# Nanobody substitutions against a Glomeraceae EF-hand domain-containing protein

Target, an EF-hand domain-containing protein from Glomeraceae (possibly a single domain of it): MSLNNNNISNDDENFLKDFLKDFYRQIIKIENYKKIENILIDWIKDYFIIKEKNSLMILQLMENHEEKENWFSSLIGFFYEFDIDDNNIMDKNKSLNFYLLSINNYKDKKLNSMYQLLNIIISKYLLSFYYYKDIISL

Starting binder, a nanobody (VHH) of 118 residues: QVQLVESGGGLVQAGGSLRLSCVVSGSTFSDDDYGWYRQAPGKQRELVAAILVLGITEYVDSVKGRFTISKDNAKKTVYLQMNSLKPEDTADYFCNLFSLSYPNLEVWGQGTQVTVSS

Predicted structure:
Amino acid sequence: MSLNNNNISNDDENFLKDFLKDFYRQIIKIENYKKIENILIDWIKDYFIIKEKNSLMILQLMENHEEKENWFSSLIGFFYEFDIDDNNIMDKNKSLNFYLLSINNYKDKKLNSMYQLLNIIISKYLLSFYYYKDIISL
Amino acid sequence: QVQLVESGGGLVQAGGSLRLSCVVSGSTFSDDDYGWYRQAPGKQRELVAAILVLGITEYVDSVKGRFTISKDNAKKTVYLQMNSLKPEDTADYFCNLFSLSYPNLEVWGQGTQVTVSS
């Protein structure tokens, strides 16, 4: 019911929560920082094929979610950084703003849910790779 | 029918220590994330510490270096060791199971009160 503003189903809510959890599992296991972005992109593509999901639709579900900023800003930023399925949505400034949003919200030093904690951890990883690749892209 | 039972709260002087325990029943235990939350009167509940799969631990800044979360798989127990306690740590403390395997399974305990006197 929490996302039933525009026909968000319980199945869609559960999928978004599972996607966040599973992406977190992937990012914490990766040790090769030079390949981390390609590994994550390939993982998402396979994940959506297996789960029979459309990536643009999932992005829209996350952007319309009540907890968009607190739970999903990391994933939203990643979709704008890499344009996973070539939907012509790439926007590096928007992706950076989304990564910083979860971290800036934490500056009040209050965490209300585990989803928020996962989002912050993911944003910190993605932000560090964002800046690192700018340095080494020469 | 997963159940969480917190214990170990009480009254303690500032600078003192307490260890909170959260006994988990009805779960396999090892594949779940756990968190300790606290709620002071008139405040929103906040996550204080988390112990995630693979043993990763996270803390809010206000407790880093003072609090340690851990678990004992044999006893199916999550601990929060609280050292160098301050009056602002006064709150009800709640254990939370956050399942990575079941999207809607979050289980809360009844809480245990911690009061830190100056």
């Amino acid at each position: 019911m929490s996302l039933n503003n525009n026909n968000i189903s319980n199945d869609d809510e559960n999928f978004l929560k599972d996607f966040l959890k599973d992406f977190y599992r992937q990012i914490i296991k990766i040790e090769n920082y030079k390949k981390i972005e390609n590994i994550l992109i390939d993982w998402i593509k396979d994940y959506f094929i297996i789960k029979e999901k459309n990536s643009l639709m999932i992005l829209q579900l996350m952007e319309n979610h009540e907890e968009k900023e607190n739970w999903f800003s990391s994933l939203i930023g990643f979709f704008y950084e890499f344009d996973i399925d070539d939907n012509n949505i790439m926007d590096k400034n928007k992706s950076l703003n989304f990564y910083l949003l979860s971290i800036n919200n934490y500056k009040d030093k209050k965490l209300n849910s585990m989803y928020q904690l996962l989002n912050i951890i993911i944003s910190k990883y993605l932000l560090s790779f964002y800046y690192y690749k700018d340095i080494i892209s020469l | 029918q997963v159940q969480l039972v917190e214990s170990g709260g009480g009254l303690v002087q500032a600078g003192g220590s307490l260890r909170l325990s959260c006994v988990v029943s009805g779960s396999t235990f090892s594949d779940d994330d756990y968190g300790w939350y606290r709620q002071a009167p008139g405040k929103q509940r906040e996550l204080v510490a988390a112990i995630l799969v693979l043993g990763i631990t996270e803390y809010v800044d206000s407790v880093k270096g003072r609090f340690t979360i851990s678990k004992d798989n044999a006893k199916k127990t999550v601990y929060l060791q609280m050292n160098s306690l301050k009056p602002e740590d006064t709150a009800d403390y709640f254990c939370n199971l956050f399942s990575l395997s079941y999207p809607n399974l979050e289980v809360w305990g009844q809480g245990t009160q911690v009061t830190v006197s100056s």

The site has two parts. Target residues N14, K17, D18, K21, D22, Y24, R25 and I28 form a helical stretch rich in charged side chains. The other part runs from helical Y106 through a loop (K110 to S113) to the largely hydrophobic helical residues M114, Y115, L117, L118 and I121. At the start, the binder's CDR3 lies mainly along the first stretch, CDR2 spans both parts, and the framework meets the loop.

Numbering is sequential along each chain and follows no antibody scheme. All structures and binding outcomes here are computational estimates, and none has been measured. Each mutant is made from, and compared with, the best design so far, called the incumbent.

Mutant 1. I56R replaces a CDR2 isoleucine that rests against target I28. Predicted binding is improved, and the mutant becomes the incumbent. R56 lies against target I121 instead, and binder D33 now meets target M114. Binder L52, E58 and V60 lose their packing with target Y24, I121 and L111, respectively. Arginine's long stem and flat tip may suit the edge of the hydrophobic patch, although so many contacts shift that the cause is uncertain.

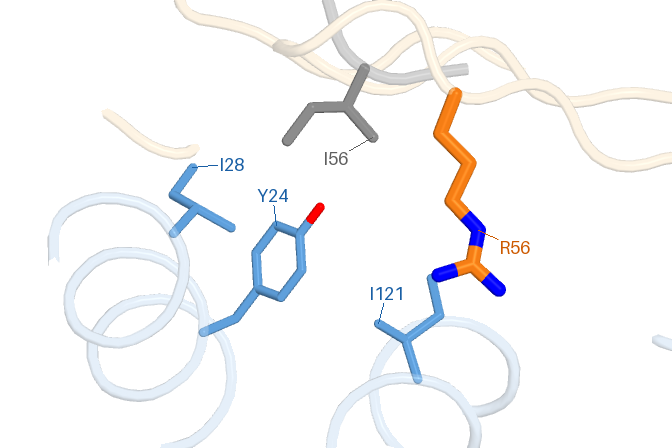
I56R near target Y24, I28 and I121, with the old side chain gray, the new one orange and target residues blue. Each close-up shows one of several predicted models, with close polar atoms joined by dashes; the description keeps to bonds found in a majority of the models.

Mutant 2. F98L changes the CDR3 phenylalanine that sits among target K21, M114, Y115 and L118. The mutant ranks far worse, and no reliable bound arrangement emerges. Leucine is hydrophobic too, but it is smaller and lacks a flat ring, so it probably cannot fill the space where the two parts of the site meet.

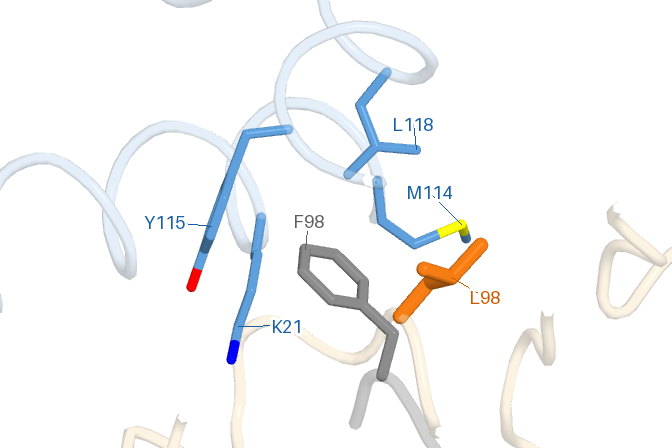
F98L overlaid on the incumbent's pose, with target K21, M114, Y115 and L118.

Mutant 3. L100M alters a CDR3 leucine in contact with target R25. Predicted binding is essentially unchanged, so the incumbent stays. M100 leans on target K21 instead, binder Y59 gains a backbone hydrogen bond to target Y106, and binder P103 meets target D18. Either hydrophobic side chain can apparently lie along the carbon stem of a basic residue here.

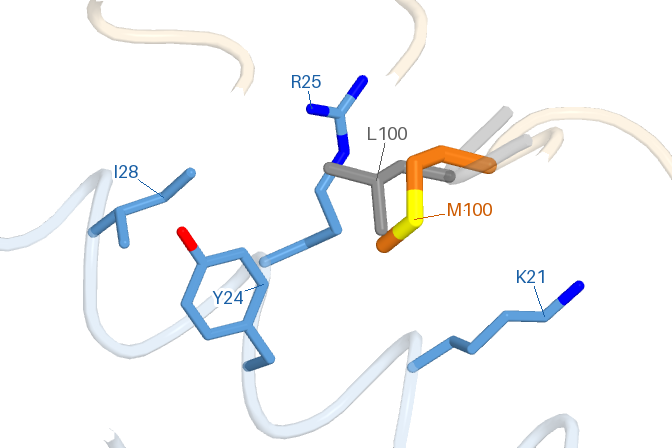
L100M beside target K21, Y24, R25 and I28.

Mutant 4. L52D substitutes a CDR2 leucine that only grazes target Y24, M114, L117 and I121. This is expected to reduce affinity sharply, and the binder cannot be placed with confidence. Light as the leucine's contacts are, its surroundings are nonpolar, and a carboxylate there would likely shed water without finding a compensating partner.

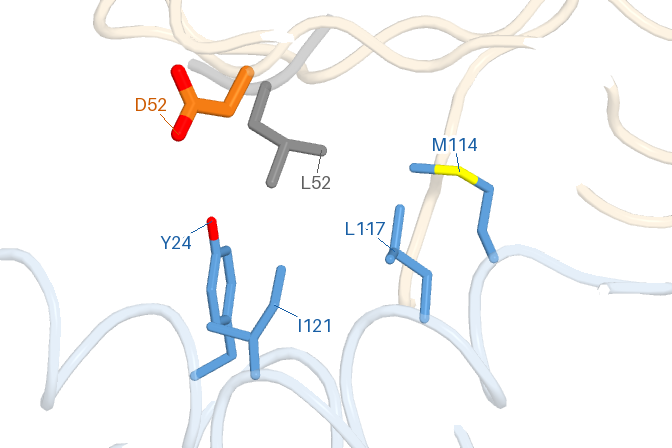
L52D overlaid on the incumbent's pose, with target Y24, M114, L117 and I121.

Mutant 5. L54W enlarges a CDR2 residue that lies against target I28. The mutant ranks worse. W54 keeps I28 and also reaches target K29, while binder P103 picks up target N14. The added contacts do not explain the decline, though the bulky indole may sit awkwardly at this edge of the site.

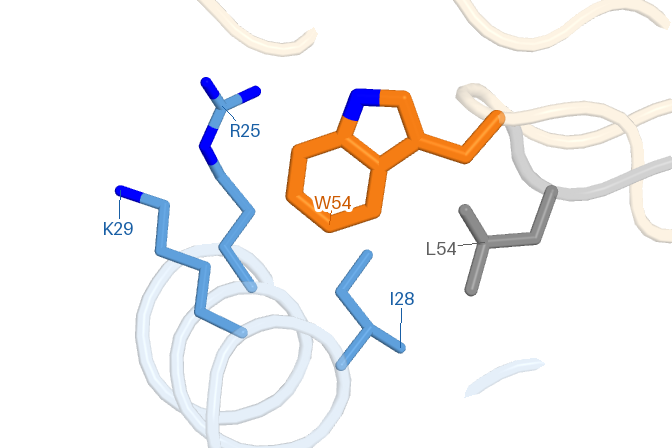
L54W beside target R25, I28 and K29.

Mutant 6. L52R puts a long, positive side chain in place of the CDR2 leucine that brushes target Y24, M114, L117 and I121. Predicted binding is greatly reduced, with no dependable model of the complex. Since aspartate also fares badly, the problem is probably the burial of any charge in this hydrophobic hollow, perhaps compounded here by arginine's size.

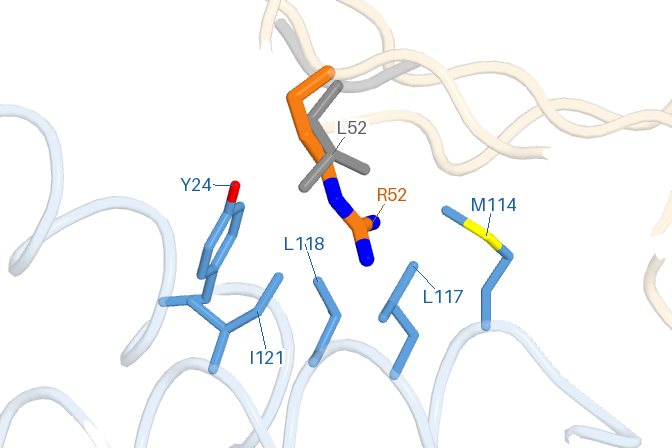
L52R overlaid on the incumbent's pose, with target Y24, M114, L117, L118 and I121.

Mutant 7. A50Y adds a ring to the small CDR2 residue that touches target M114. The substitution is expected to hurt badly, and the binder's position on the target becomes uncertain. Alanine already reaches the methionine with just a methyl group, which suggests that there is little room for more.

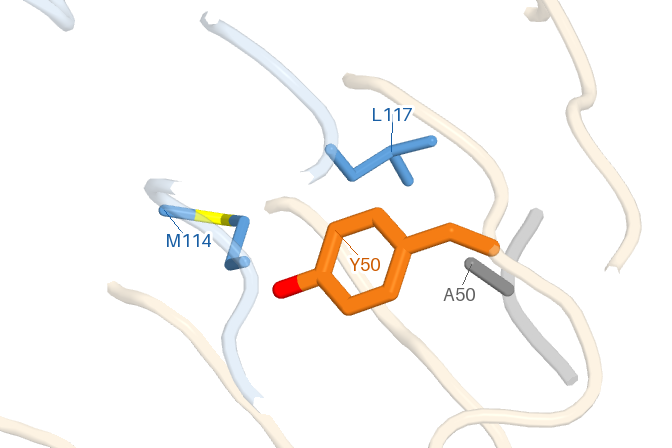
A50Y beside target M114 and L117.

Mutant 8. N104H changes a CDR3 asparagine that contacts target N14 and makes a backbone hydrogen bond with target D18. The mutant ranks about level with the incumbent and is not kept. H104 preserves both interactions and adds a hydrogen bond to D18, and binder V60 regains target L111. An exposed hydrogen bond competes with water, which may be why the new one brings no clear gain.

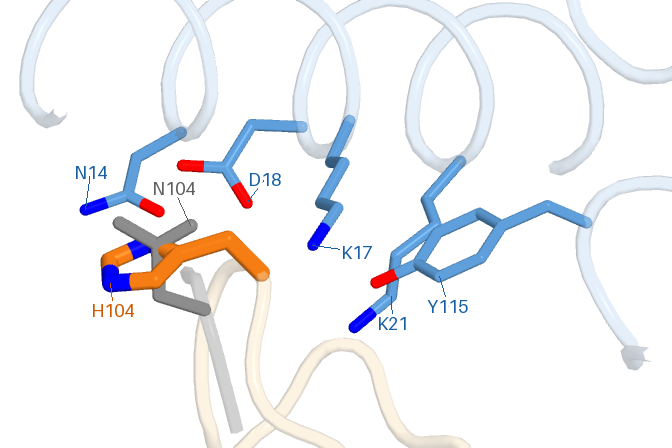
N104H with target N14, K17, D18, K21 and Y115.

Mutant 9. P103I replaces a CDR3 proline that makes only glancing contact with target D18. Predicted binding is much reduced, and no trustworthy pose is found. So light a contact is unlikely to account for this. Proline restricts the backbone, and it may hold CDR3 in the shape its neighbors need to reach the target.

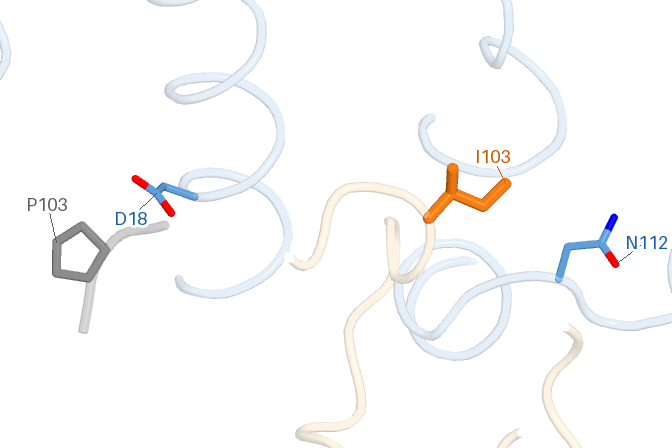
P103I overlaid on the incumbent's pose, with target D18 and N112.

Mutant 10. P103F places an aromatic ring at the same CDR3 position, where proline skims target D18. It ranks far worse, again without a convincing bound arrangement. Neither a branched nor an aromatic side chain stands in for proline, which fits a role in shaping the loop.

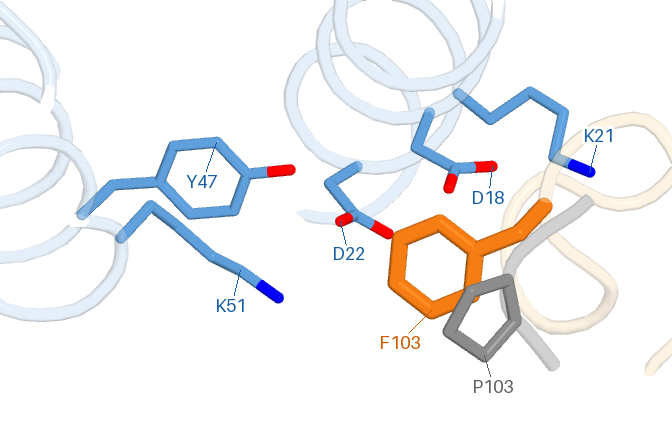
P103F overlaid on the incumbent's pose, with target D18, K21, D22, Y47 and K51.

Mutant 11. A50W swaps the CDR2 alanine against target M114 for tryptophan. A large loss of affinity is expected, and the modelled complex is unreliable. Together with tyrosine, this points to a size limit: a large ring probably keeps the binder from settling over M114.

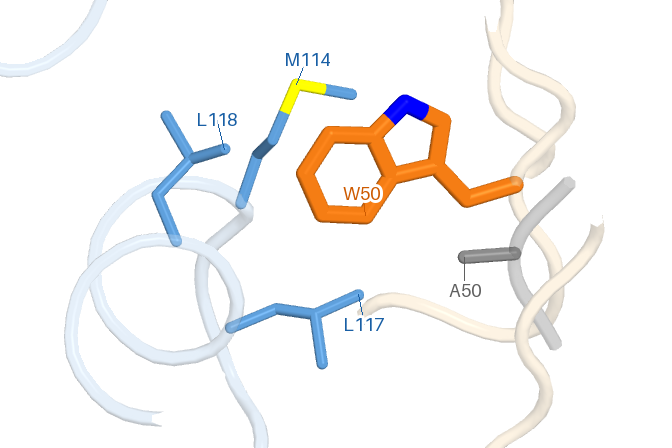
A50W beside target M114, L117 and L118.

Mutant 12. L105Y changes a CDR3 leucine that is only just within reach of target K21. The mutant ranks better and takes over as the incumbent, carrying I56R/L105Y. Y105 has no consistent contact with the target, and binder D33 loses its packing with target M114. The contacts do not explain the gain, which could come indirectly from tyrosine steadying CDR3.

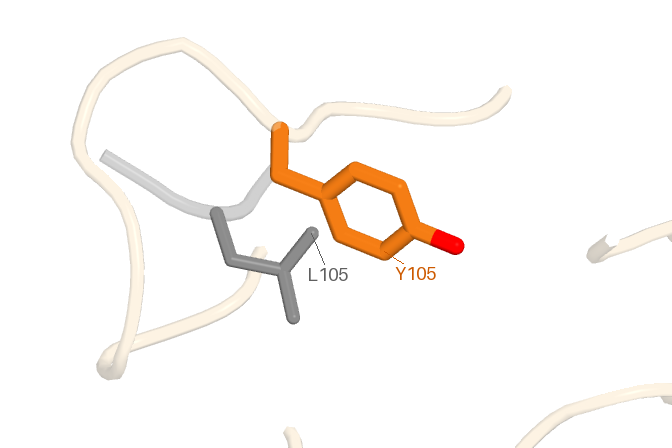
L105Y, with no target residue close enough to be drawn.

Mutant 13. R56K exchanges the CDR2 arginine lying on target I121 for the other long basic residue. Predicted binding is reduced, so arginine stays. K56 makes no lasting contact with the target. Positive charge alone appears insufficient, and arginine's extra reach and planar guanidinium group are likelier reasons for its advantage.

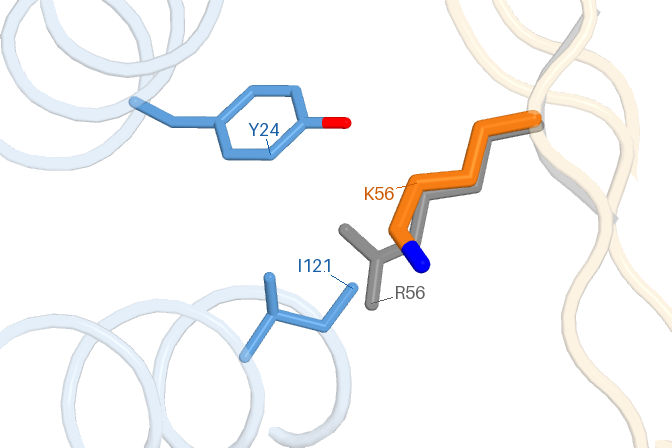
R56K near target Y24 and I121.

Mutant 14. Y34W enlarges a CDR1 tyrosine that has marginal contact with target M114. Predicted binding stays about the same, and the incumbent is retained. W34 does not engage the target steadily, although binder D33 returns to M114 and binder E46 forms a salt bridge with target K110. Position 34 seems to contribute little directly and to accept either ring.

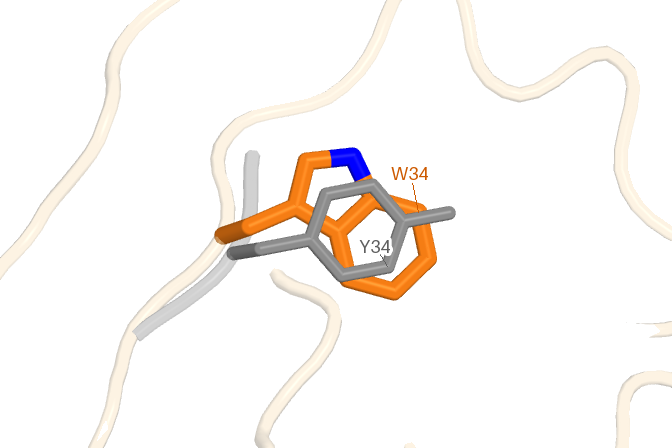
Y34W, with no target residue near enough to show.

Mutant 15. F98Y adds a hydroxyl to the CDR3 ring enclosed by target K21, M114, Y115 and L118. The substitution is expected to hurt severely. Y98 still contacts M114 and Y115 but loses K21 and L118, and binder L47 comes away from M114. The polar hydroxyl probably displaces the ring from a snug nonpolar pocket. With leucine also ranking far worse, the pocket appears closely matched to phenylalanine.

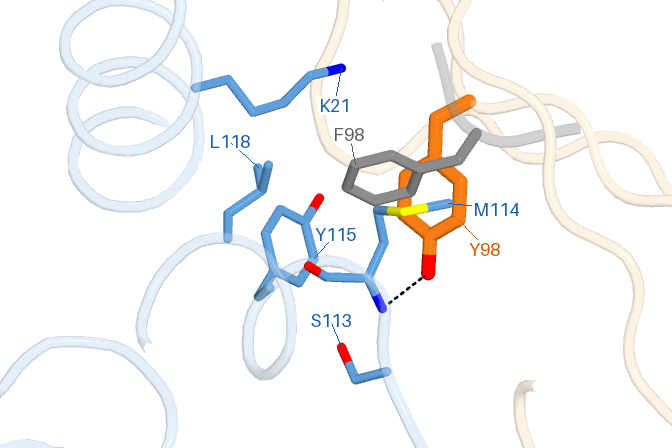
F98Y among target K21, S113, M114, Y115 and L118.

Mutant 16. P103V puts a small branched residue in place of the CDR3 proline, which in this incumbent rests on target D18. The mutant ranks worse. V103 has no persistent target contact. The penalty is milder than those of isoleucine and phenylalanine on the previous incumbent, so bulk may matter too, but even a residue near proline's size seems unable to replace its backbone constraint.

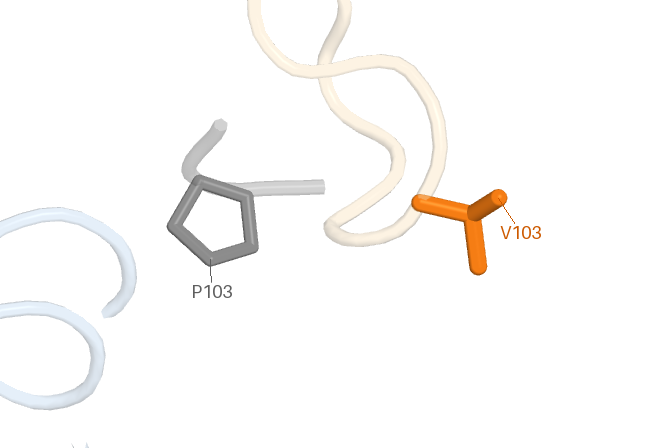
P103V, with the old binder overlaid on the new pose and no target residue close enough to be drawn.

Mutant 17. D33I replaces a CDR1 aspartate that sits at the fringe of target M114. This is expected to enhance affinity, and the mutant becomes the incumbent. I33 packs against M114. Binder Y37 gains contact with target N112, binder L100 with target Y24, and binder Y59 forms a backbone hydrogen bond to target Y106, while binder L47 loses M114. The likely benefit is that a hydrophobic side chain replaces a charge next to the methionine.

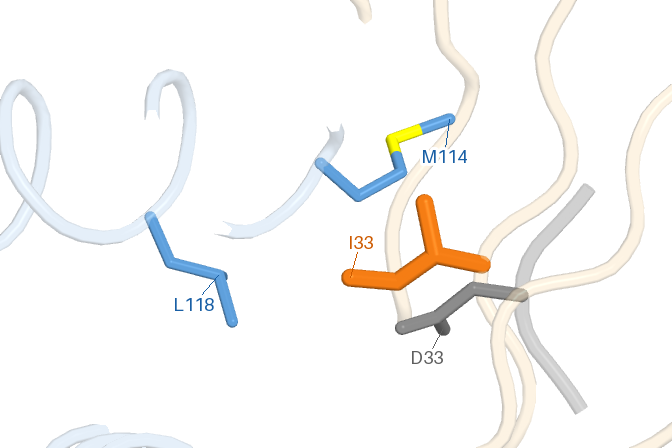
D33I beside target M114 and L118.

The best design overall is D33I/I56R/L105Y. It ranks far better than the starting nanobody, and its interface is predicted with confidence.

Final sequence: QVQLVESGGGLVQAGGSLRLSCVVSGSTFSDDIYGWYRQAPGKQRELVAAILVLGRTEYVDSVKGRFTISKDNAKKTVYLQMNSLKPEDTADYFCNLFSLSYPNYEVWGQGTQVTVSS

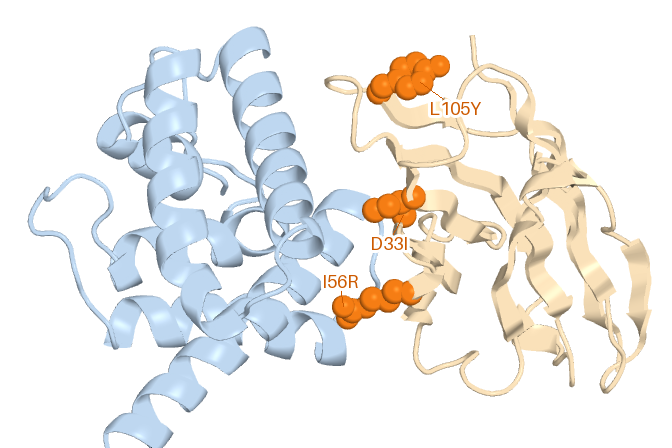
The whole final complex, with the target pale blue, the binder pale orange and side chains that differ from the start as orange spheres.

The predictions favor a binder that covers the hydrophobic patch around target M114 with closely fitting nonpolar side chains. On the binder, that means phenylalanine at 98, between target K21, M114, Y115 and L118; a small residue at 50 and isoleucine at 33, both against M114; and leucine at 52, by target Y24 and I121. At the patch's edge, arginine at 56 is preferred to isoleucine or lysine.

Along the charged helix, binder position 100 accepts leucine or methionine, and 104 accepts asparagine or histidine facing target N14 and D18. Proline at 103 and tyrosine at 105 are favored, possibly for their effect on CDR3's shape. Binder Y37, L47 and Y59 hydrogen-bond to target M114, L111 and Y106 through backbone atoms, and binder S99 and Y102 do likewise with target K21, but these positions are untested.

The predictions argue against charge at 52, large rings at 50, tryptophan at 54, a smaller or more polar side chain at 98, and replacing proline at 103. Extra contacts alone do not reliably improve predicted binding, and a residue with hardly any contact can still be hard to replace.